The target is a type II toxin-antitoxin system RelE/ParE family toxin from Nisaea.

Target sequence: MKWRLEIDARAAKELRTFPADIKARILRIGELLTEFGPENVGQPHVRHLKDKLWEIRASGRDGIGRALYFITEGRRIVILSVFIKKTRKAPDRETAKAIKRMLDHG

Starting nanobody, numbered sequentially along the chain: QVQLAESGGGLVQPGGSLRLSCSASGGTSDIIVMGWYRQAPGKQRELVASILNTRKGPTNYADSVKGRFTISRDNVEKRVYLEMNNLKPEDTAVYYCNAFTDVDDYWGQGTQVTVSS

Predicted complex (target, then binder):
């Protein structure tokens, strides 16, 4: 049974504003998750944040793209929010946004 | 900067076998995944098989090649192989080696595989 990558419509809108290199890398790492399953893709490309929430980390020329996702029933990987930060820590605002959107999916 | 070189393509009869090889050089320590794609005339390039650059080396295959093709790697020499068995005319394509780093995708020049009686 194959893994599927989905993106919350609001996150897709956010991603449209990203630099092309960062956007492509986020999507490519998302493809790795579907190709091999989330259990086989680890640091530095993804990491667990808290509860069900995970993070894709994609380096680009002008910053680090971050995509917050969760894994849900039906072998679905859902990207919930995306942002660019030059710091290592996900902002509380972006984490809260992802959690809120996650509840909409489940 | 990763450079990829394919070899092993050729003309083979249906039911035959070929082994493709791809060597990687340059910044190979950054490679996350290596794989093989193919492109037949008039079609889009499609994934054939891929292998993660981890100790366990999980693999993934297109449904059309499962059970007939096997991807493997030699981490010491930074090579990836595609063993192709029970070849069919539908497998005729240019086969491309691919490597993905956290920066970019890199592609080989391609090697022609032709399956014809």
């Amino acid at each position: 049974m194959k893994w599927r990558l989905e993106i919350d419509a609001r996150a897709a809108k956010e991603l449209r504003t990203f630099p092309a290199d960062i956007k492509a890398r986020i999507l490519r790492i998302g493809e790795l998750l579907t190709e091999f399953g989330p259990e086989n893709v680890g640091q530095p490309h993804v990491r667990h944040l808290k509860d069900k929430l995970w993070e894709i980390r994609a380096s680009g020329r002008d910053g680090i793209g971050r995509a917050l996702y969760f894994i849900t029933e039906g072998r679905r990987i859902v990207i919930l929010s995306v942002f660019i930060k030059k710091t290592r820590k996900a902002p509380d605002r972006e984490t809260a946004k992802a959690i809120k959107r996650m509840l909409d999916h489940g | 900067q990763v450079q990829l070189a394919e070899s092993g393509g050729g003309l083979v009869q249906p039911g035959g076998s070929l082994r493709l090889s791809c060597s990687a050089s340059g910044g190979t320590s950054d490679i996350i995944v290596m794989g093989w794609y193919r492109q037949a005339p008039g079609k889009q390039r499609e994934l054939v098989a891929s292998i993660l650059n981890t100790r366990k080396g999980p693999t993934n295959y297109a449904d059309s090649v499962k059970g007939r093709f096997t991807i493997s790697r030699d981490n010491v020499e930074k090579r990836v192989y595609l063993e192709m068995n029970n070849l069919k005319p539908e497998d005729t394509a240019v086969y491309y080696c691919n490597a993905f780093t956290d920066v970019d995708d890199y592609w080989g020049q391609g090697t022609q595989v032709t399956v014809s009686s």

All structures and binding effects described here were computed, and none was measured.

## Round 1: Ser50→Met

With Ser50→Met engineered into CDR2, the nanobody was predicted to be a far looser partner than the starting design. Ser50 had hydrogen-bonded to the target's Glu35, which methionine's nonpolar side chain cannot replicate. That loss may have mattered, but the variant could not be placed reliably on the target.

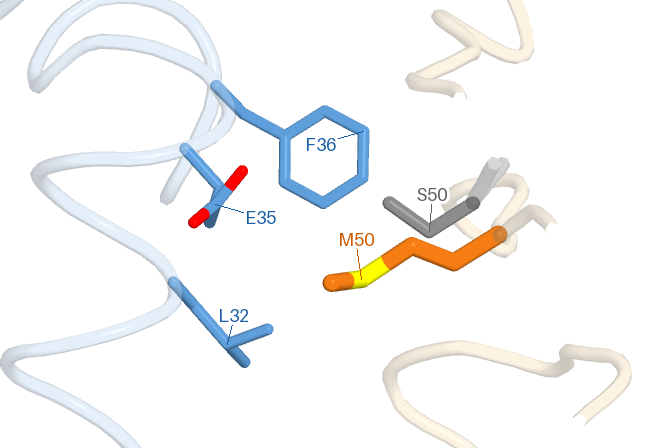
Ser50→Met beside target Leu32, Glu35 and Phe36, with the old side chain gray, the new one orange and target residues blue. Dashes in these pictures mark polar contacts in a single prediction; the text follows the consensus of the predictions, so the two can differ.

## Round 2: Leu52→Phe, Phe100→Ile, Asp104→Asn

When Leu52→Phe, Phe100→Ile and Asp104→Asn were applied, predicted binding fell steeply. Leu52 in CDR2 had rested against target Phe36 and Asn40. In CDR3, Phe100 had covered target Arg28 and Leu32, while Asp104 only grazed Arg25. Reshaping both hydrophobic side chains may have spoiled the fit, though no dependable pose emerged.

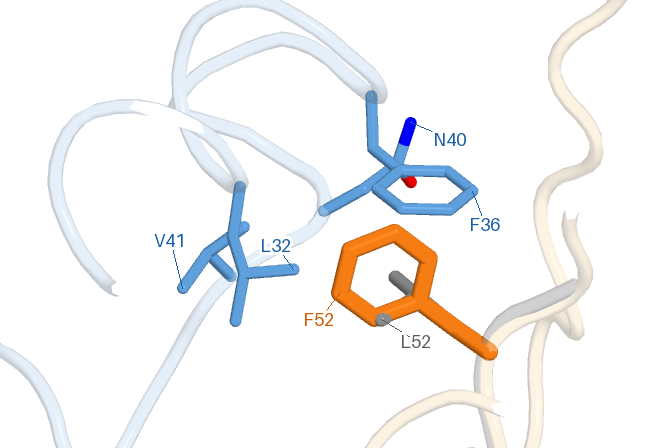
Leu52→Phe, laid onto the earlier pose, near target Leu32, Phe36, Asn40 and Val41.

## Round 3: Val103→Ser

With Val103→Ser in CDR3, the modelled grip was worse. Val103 had leaned on target Arg25 and hydrogen-bonded to it through its own backbone. Serine offers less nonpolar surface, a possible cost in this arrangement, but the variant's position was uncertain.

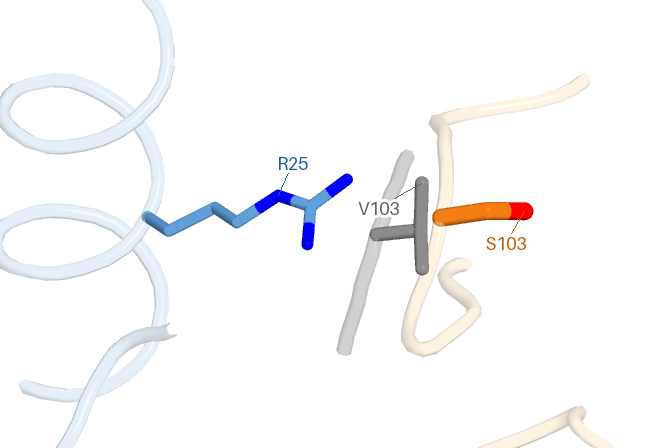
Val103→Ser next to target Arg25.

## Round 4: Ser50→Leu, Thr59→Ile, Val103→Trp

Predicted engagement by the Ser50→Leu, Thr59→Ile and Val103→Trp variant waned sharply. It gave up the hydroxyl that bonded to target Glu35, altered a CDR2 residue that only skimmed target Phe36, and put a bulky ring where valine had met Arg25. Without a credible pose, these effects could not be separated.

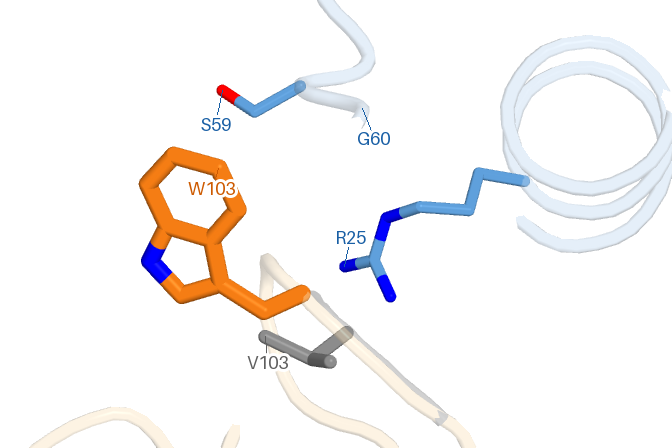
Val103→Trp with target Arg25, Ser59 and Gly60.

## Round 5: Pro58→Ser

Pro58→Ser in CDR2 made the nanobody a much looser partner in the prediction. Proline had sat against target Asn40, and its ring also restricts the backbone. Added flexibility may have hurt in this background, although the model settled on no clear placement.

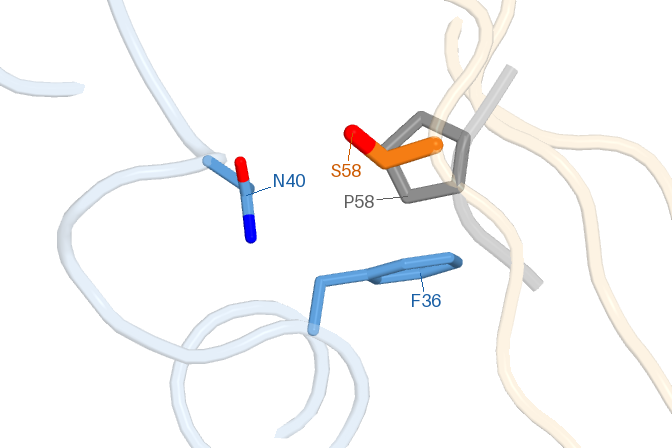
Pro58→Ser near target Phe36 and Asn40.

## Round 6: Ser50→Ile

Once Ser50→Ile was applied, computed binding went down, and the pose was again unreliable. Like methionine and leucine, isoleucine removed the hydroxyl that bonded to target Glu35. The starting design thus seemed to depend on that polar link.

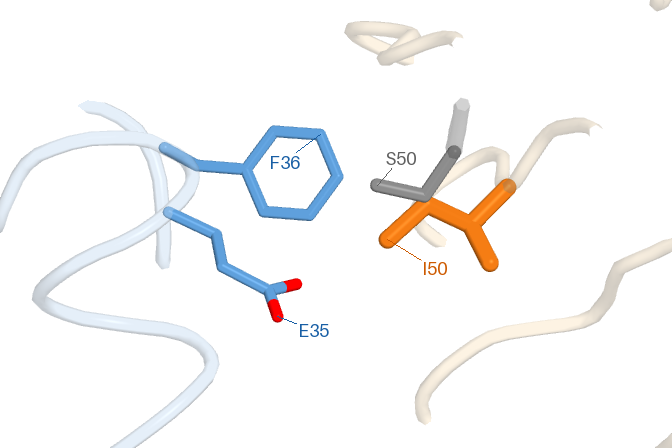
Ser50→Ile beside target Glu35 and Phe36.

## Round 7: Lys56→Asn, Val103→Glu, Asp105→Asn

With Lys56→Asn, Val103→Glu and Asp105→Asn, the nanobody was predicted to grip far worse. Lys56 in CDR2 had made no lasting contact, but Asp105 in CDR3 had formed a salt bridge with target Arg28, which neutral asparagine cannot do. Glu103 might in principle have paired with target Arg25, but there was no trustworthy pose to show it.

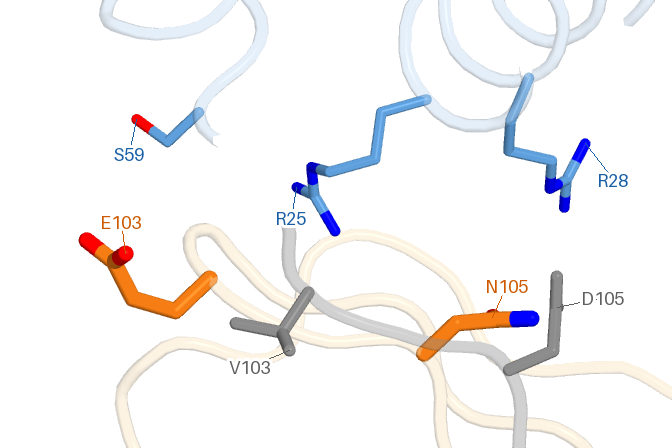
Val103→Glu and Asp105→Asn with target Arg25, Arg28 and Ser59.

## Round 8: Ile32→Phe, Phe100→Leu, Val103→Asp

Modelled engagement by the Ile32→Phe, Phe100→Leu and Val103→Asp variant dropped markedly. The mutations replaced the side chains that had met target His45 (Ile32, in CDR1), Arg28 and Leu32 (Phe100), and Arg25 (Val103). The new contacts could not be resolved, leaving the cause open and the starting design still the current lead.

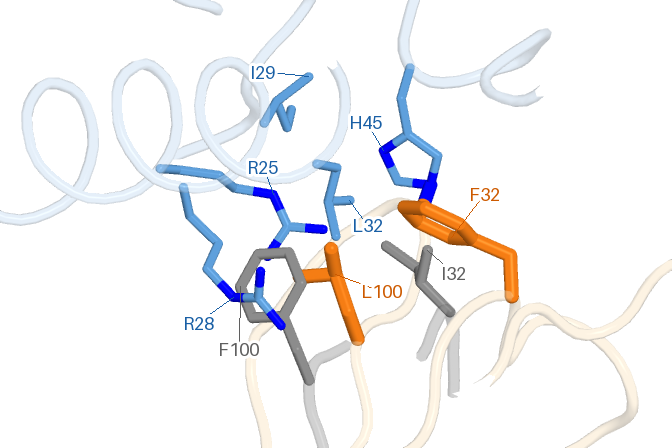
Phe100→Leu and Ile32→Phe among target Arg25, Arg28, Ile29, Leu32 and His45.

## Round 9: Ile32→Tyr, Val33→Arg, Asp104→Gly

With Ile32→Tyr, Val33→Arg and Asp104→Gly engineered in, the nanobody was predicted to be a far tighter partner, and this variant became the current lead. In CDR1, Tyr32 spread beyond target His45 onto the hydrophobic helix residues Ile29 and Leu32. Val33 had touched target Leu32 and Phe36, whereas Arg33 stayed against Leu32 and formed a salt bridge with Glu35. The backbone of Gly104 hydrogen-bonded to target Arg28.

The pose also shifted. Binder Leu52 left target Asn40 for Leu32 and Val41, and Phe100 reached Glu31. Val103 lost its bond to target Arg25, and framework Asn60 lost contact with Glu35. Broader packing and the added charge pair plausibly helped, but no mutation could be credited alone.

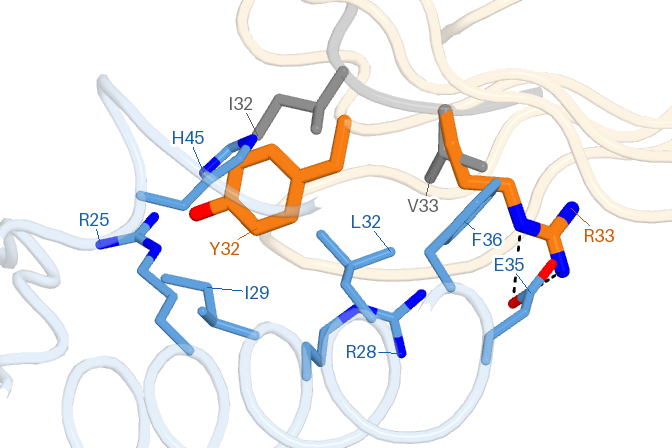
Ile32→Tyr and Val33→Arg against target Ile29, Leu32, Glu35, Phe36 and His45.

## Round 10: Ser50→Met

When Ser50→Met was applied to the current lead, predicted binding went up, and the mutation was kept. Methionine traded serine's hydrogen bond with target Glu35 for packing against both Glu35 and Phe36. Binder Arg33 also settled against those residues, and Asn60 bonded to the Glu35 backbone.

The same mutation had fared badly in round 1. With the pose shifted and Arg33 now pairing with the target's glutamate, the hydroxyl had probably become dispensable.

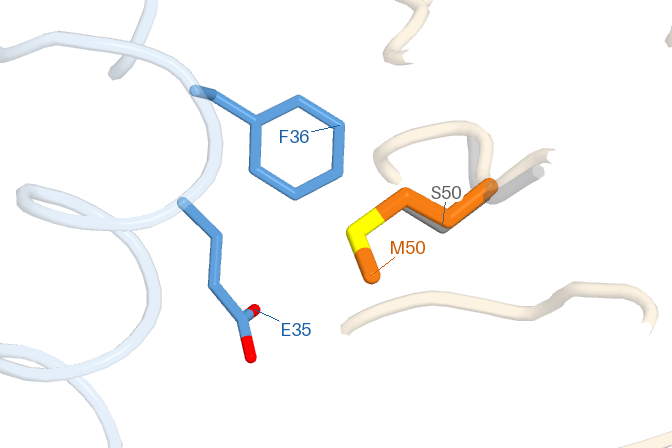
Ser50→Met beside target Glu35 and Phe36.

## Round 11: Pro58→Tyr, Asp102→Glu, Gly104→Gln

With Pro58→Tyr, Asp102→Glu and Gly104→Gln, the computed grip was far worse. Tyr58 still met target Asn40, and Glu102 preserved the CDR3 aspartate's salt bridge to Arg25. However, Gln104 lost the backbone bond to target Arg28, and binder Arg33 packed less against Glu35. The lost bond was a plausible cause, though it was not tested alone.

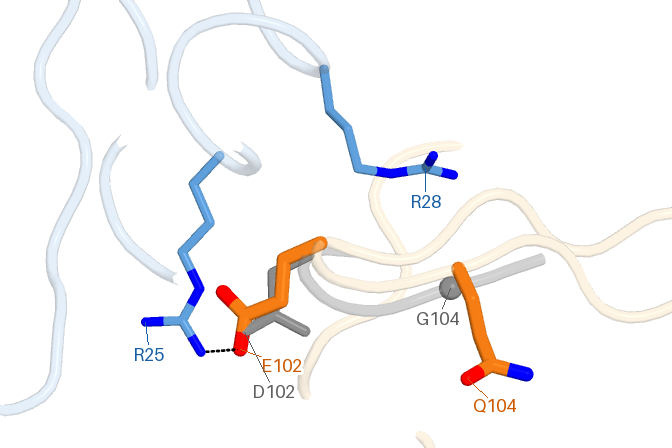
Asp102→Glu and Gly104→Gln near target Arg25 and Arg28.

## Round 12: Val103→Ile, Gly104→Asn, Asp105→Asn

Predicted engagement by the Val103→Ile, Gly104→Asn and Asp105→Asn variant waned. Position 103 stayed peripheral, and Asn104 retained the backbone bond to target Arg28, so that bond did not require glycine. Asn105 lost the salt bridge to the same arginine, making the missing charge the likeliest explanation.

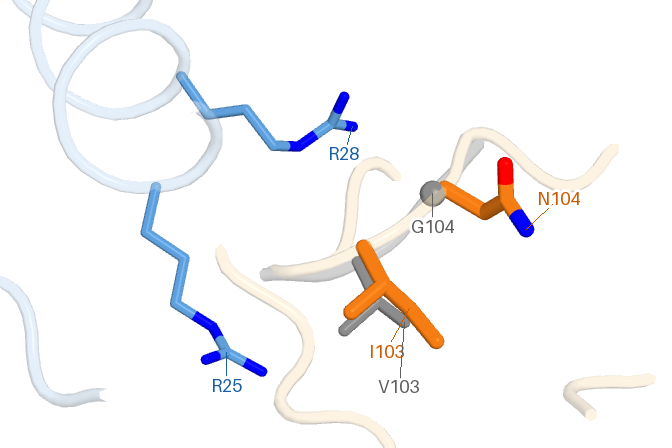
Val103→Ile and Gly104→Asn near target Arg25 and Arg28.

## Round 13: Met50→Tyr, Pro58→Asn, Asp102→Trp

Introducing Met50→Tyr, Pro58→Asn and Asp102→Trp gave a much looser predicted partner. A rigid ring replaced the flexible methionine against target Glu35 and Phe36, the proline beside Asn40 was gone, and tryptophan could not form a salt bridge with Arg25. Any of these could have contributed, and no reliable pose was found.

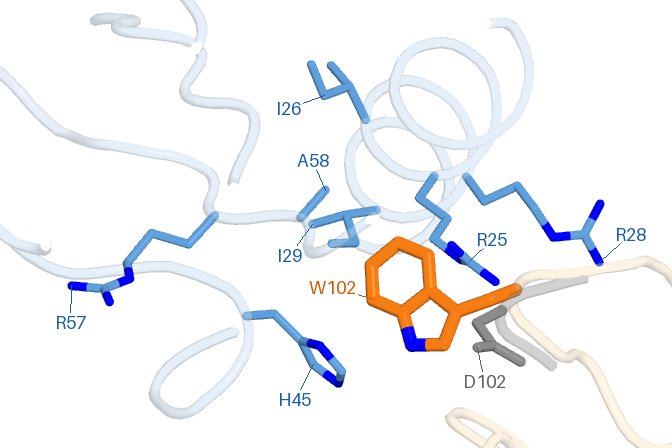
Asp102→Trp, laid onto the earlier pose, near target Arg25, Arg28, Ile29 and His45.

## Round 14: Tyr32→Lys

When Tyr32→Lys was applied, modelled binding fell sharply. Tyrosine had spanned target Arg28, Ile29, Leu32 and His45, while lysine reached only the last two. Binder Gly104 also lost its bond to Arg28. This single mutation suggested that the broad ring mattered, and that a positive charge was a poor match so near the target's arginines.

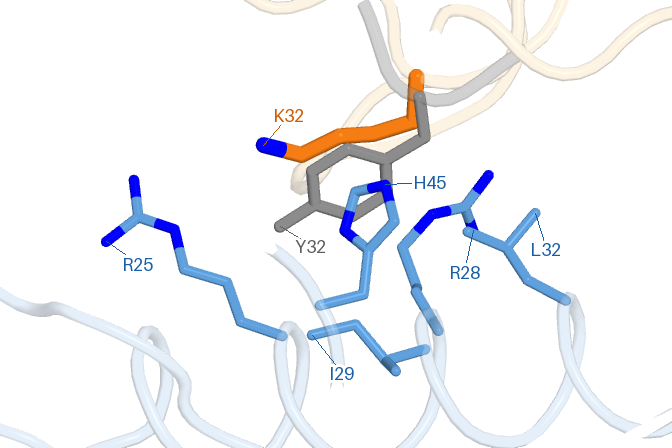
Tyr32→Lys among target Arg25, Arg28, Ile29, Leu32 and His45.

## Round 15: Arg55→Pro, Pro58→Ser, Val103→Ser

With Arg55→Pro, Pro58→Ser and Val103→Ser, the nanobody was predicted to grip better, and all three entered the current lead. Ser58 kept proline's contact with target Asn40 and added a hydrogen bond to its backbone. Pro55, replacing an arginine with no stable contact, only brushed target Gln43. Neighbouring binder Lys56 now bonded to the backbone of target Glu39 and lay against Asn40 and Gly42, although Arg33 packed less against Glu35.

Both serines had been unfavorable singly in the starting design. Here position 103 was already marginal, and Pro55 may have shaped CDR2 to suit Ser58, but the contributions were not isolated.

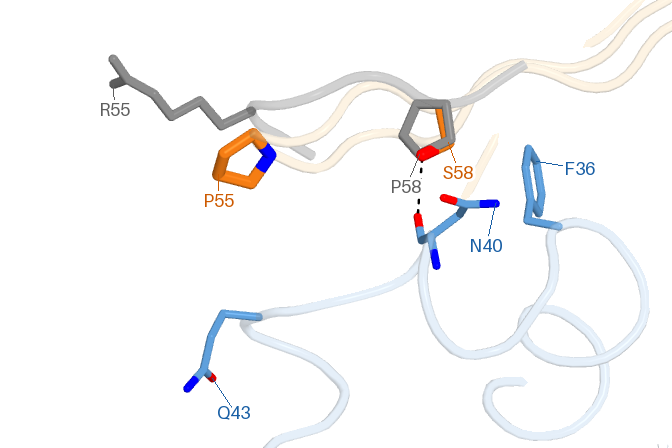
Pro58→Ser and Arg55→Pro near target Phe36, Asn40 and Gln43.

## Round 16: Arg33→Trp, Thr54→Val, Gly104→Gln

Computed engagement by the Arg33→Trp, Thr54→Val and Gly104→Gln variant declined steeply, with no convincing pose. Tryptophan removed the charge that paired with target Glu35, and Gln104 had already accompanied a lost bond to Arg28 in round 11. Either seemed a likelier cause than replacing Thr54, which only skirted target Val41 and the following loop.

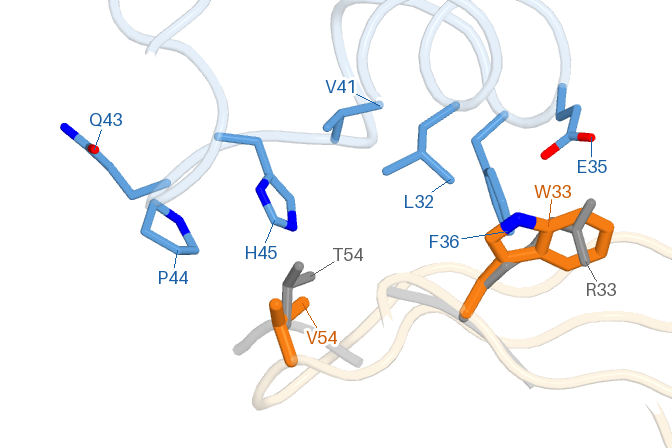
Arg33→Trp and Thr54→Val, laid onto the earlier pose, near target Leu32, Glu35, Phe36, Val41 and His45.

## Round 17: Phe100→Tyr

Phe100→Tyr left the nanobody an essentially unchanged partner in the prediction, and was not kept. Tyrosine maintained the packing against target Arg28, Glu31 and Leu32 and added a hydrogen bond to the Arg28 backbone. However, binder Thr101 and Gly104 lost their backbone bonds to that arginine, and Asp105 lost its salt bridge. Gains and losses apparently offset each other.

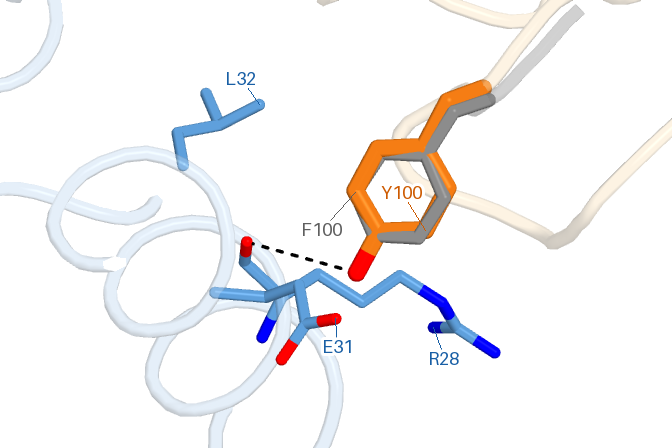
Phe100→Tyr against target Arg28, Glu31 and Leu32.

## Round 18: Leu52→Ile

When Leu52→Ile was applied, predicted binding stayed about flat, so the current lead stood. Isoleucine held on to target Phe36 and Val41 but lost Leu32, while binder Thr54 gained a hydrogen bond to the Val41 backbone. This hydrophobic patch seemed to accept either isomer.

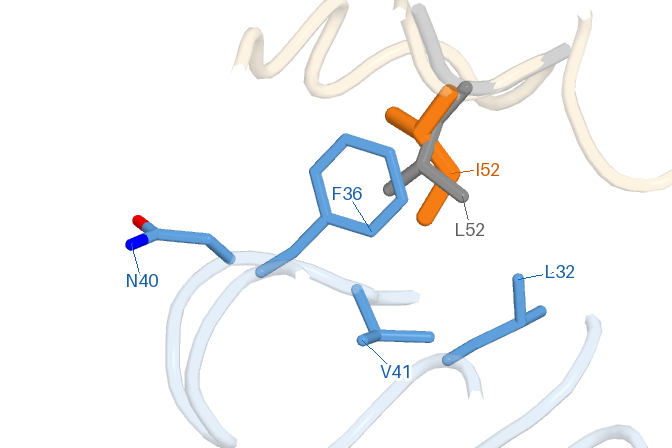
Leu52→Ile among target Leu32, Phe36, Asn40 and Val41.

## The final design and the target's preferences

The best design was the lead from round 15, carrying Ile32→Tyr, Val33→Arg, Ser50→Met, Arg55→Pro, Pro58→Ser, Val103→Ser and Asp104→Gly. It was predicted to bind far better than the starting nanobody, with a confidently modelled interface.

Final sequence: QVQLAESGGGLVQPGGSLRLSCSASGGTSDIYRMGWYRQAPGKQRELVAMILNTPKGSTNYADSVKGRFTISRDNVEKRVYLEMNNLKPEDTAVYYCNAFTDSGDYWGQGTQVTVSS

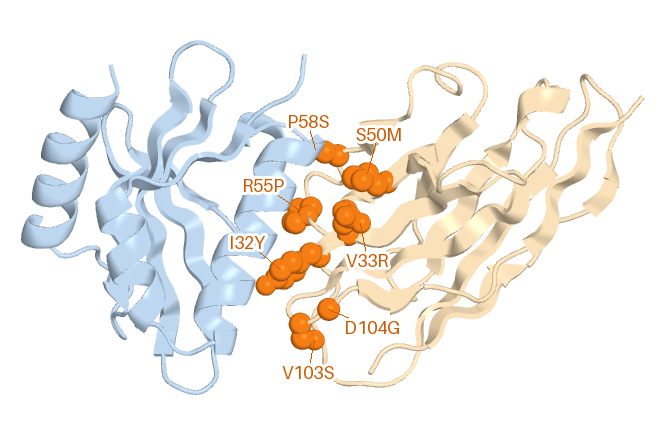
The final complex, with the target pale blue, the binder pale orange and side chains that differ from the start as orange spheres.

The predictions favored covering the target's hydrophobic Ile29, Leu32, Phe36 and Val41. On the binder, that meant a broad aromatic at 32, phenylalanine or tyrosine at 100, leucine or isoleucine at 52, and a flexible methionine at 50 once Arg33 was present.

Around that patch, they favored complementary charges: binder Arg33 against target Glu35, Asp102 against Arg25, and Asp105 against Arg28. Hydrogen bonds completed the interface, from the backbones of binder Thr101 and Gly104 to target Arg28, and from binder Lys56, Ser58 and Asn60 to the target backbone at Glu39, Asn40 and Glu35.

The predictions argued against lysine at binder position 32 and against removing the hydroxyl at 50 in the starting pose. Less directly, since these mutations came in groups, they disfavored glutamine at 104, non-aromatic residues at 100 and loss of the charges at 33, 102 or 105.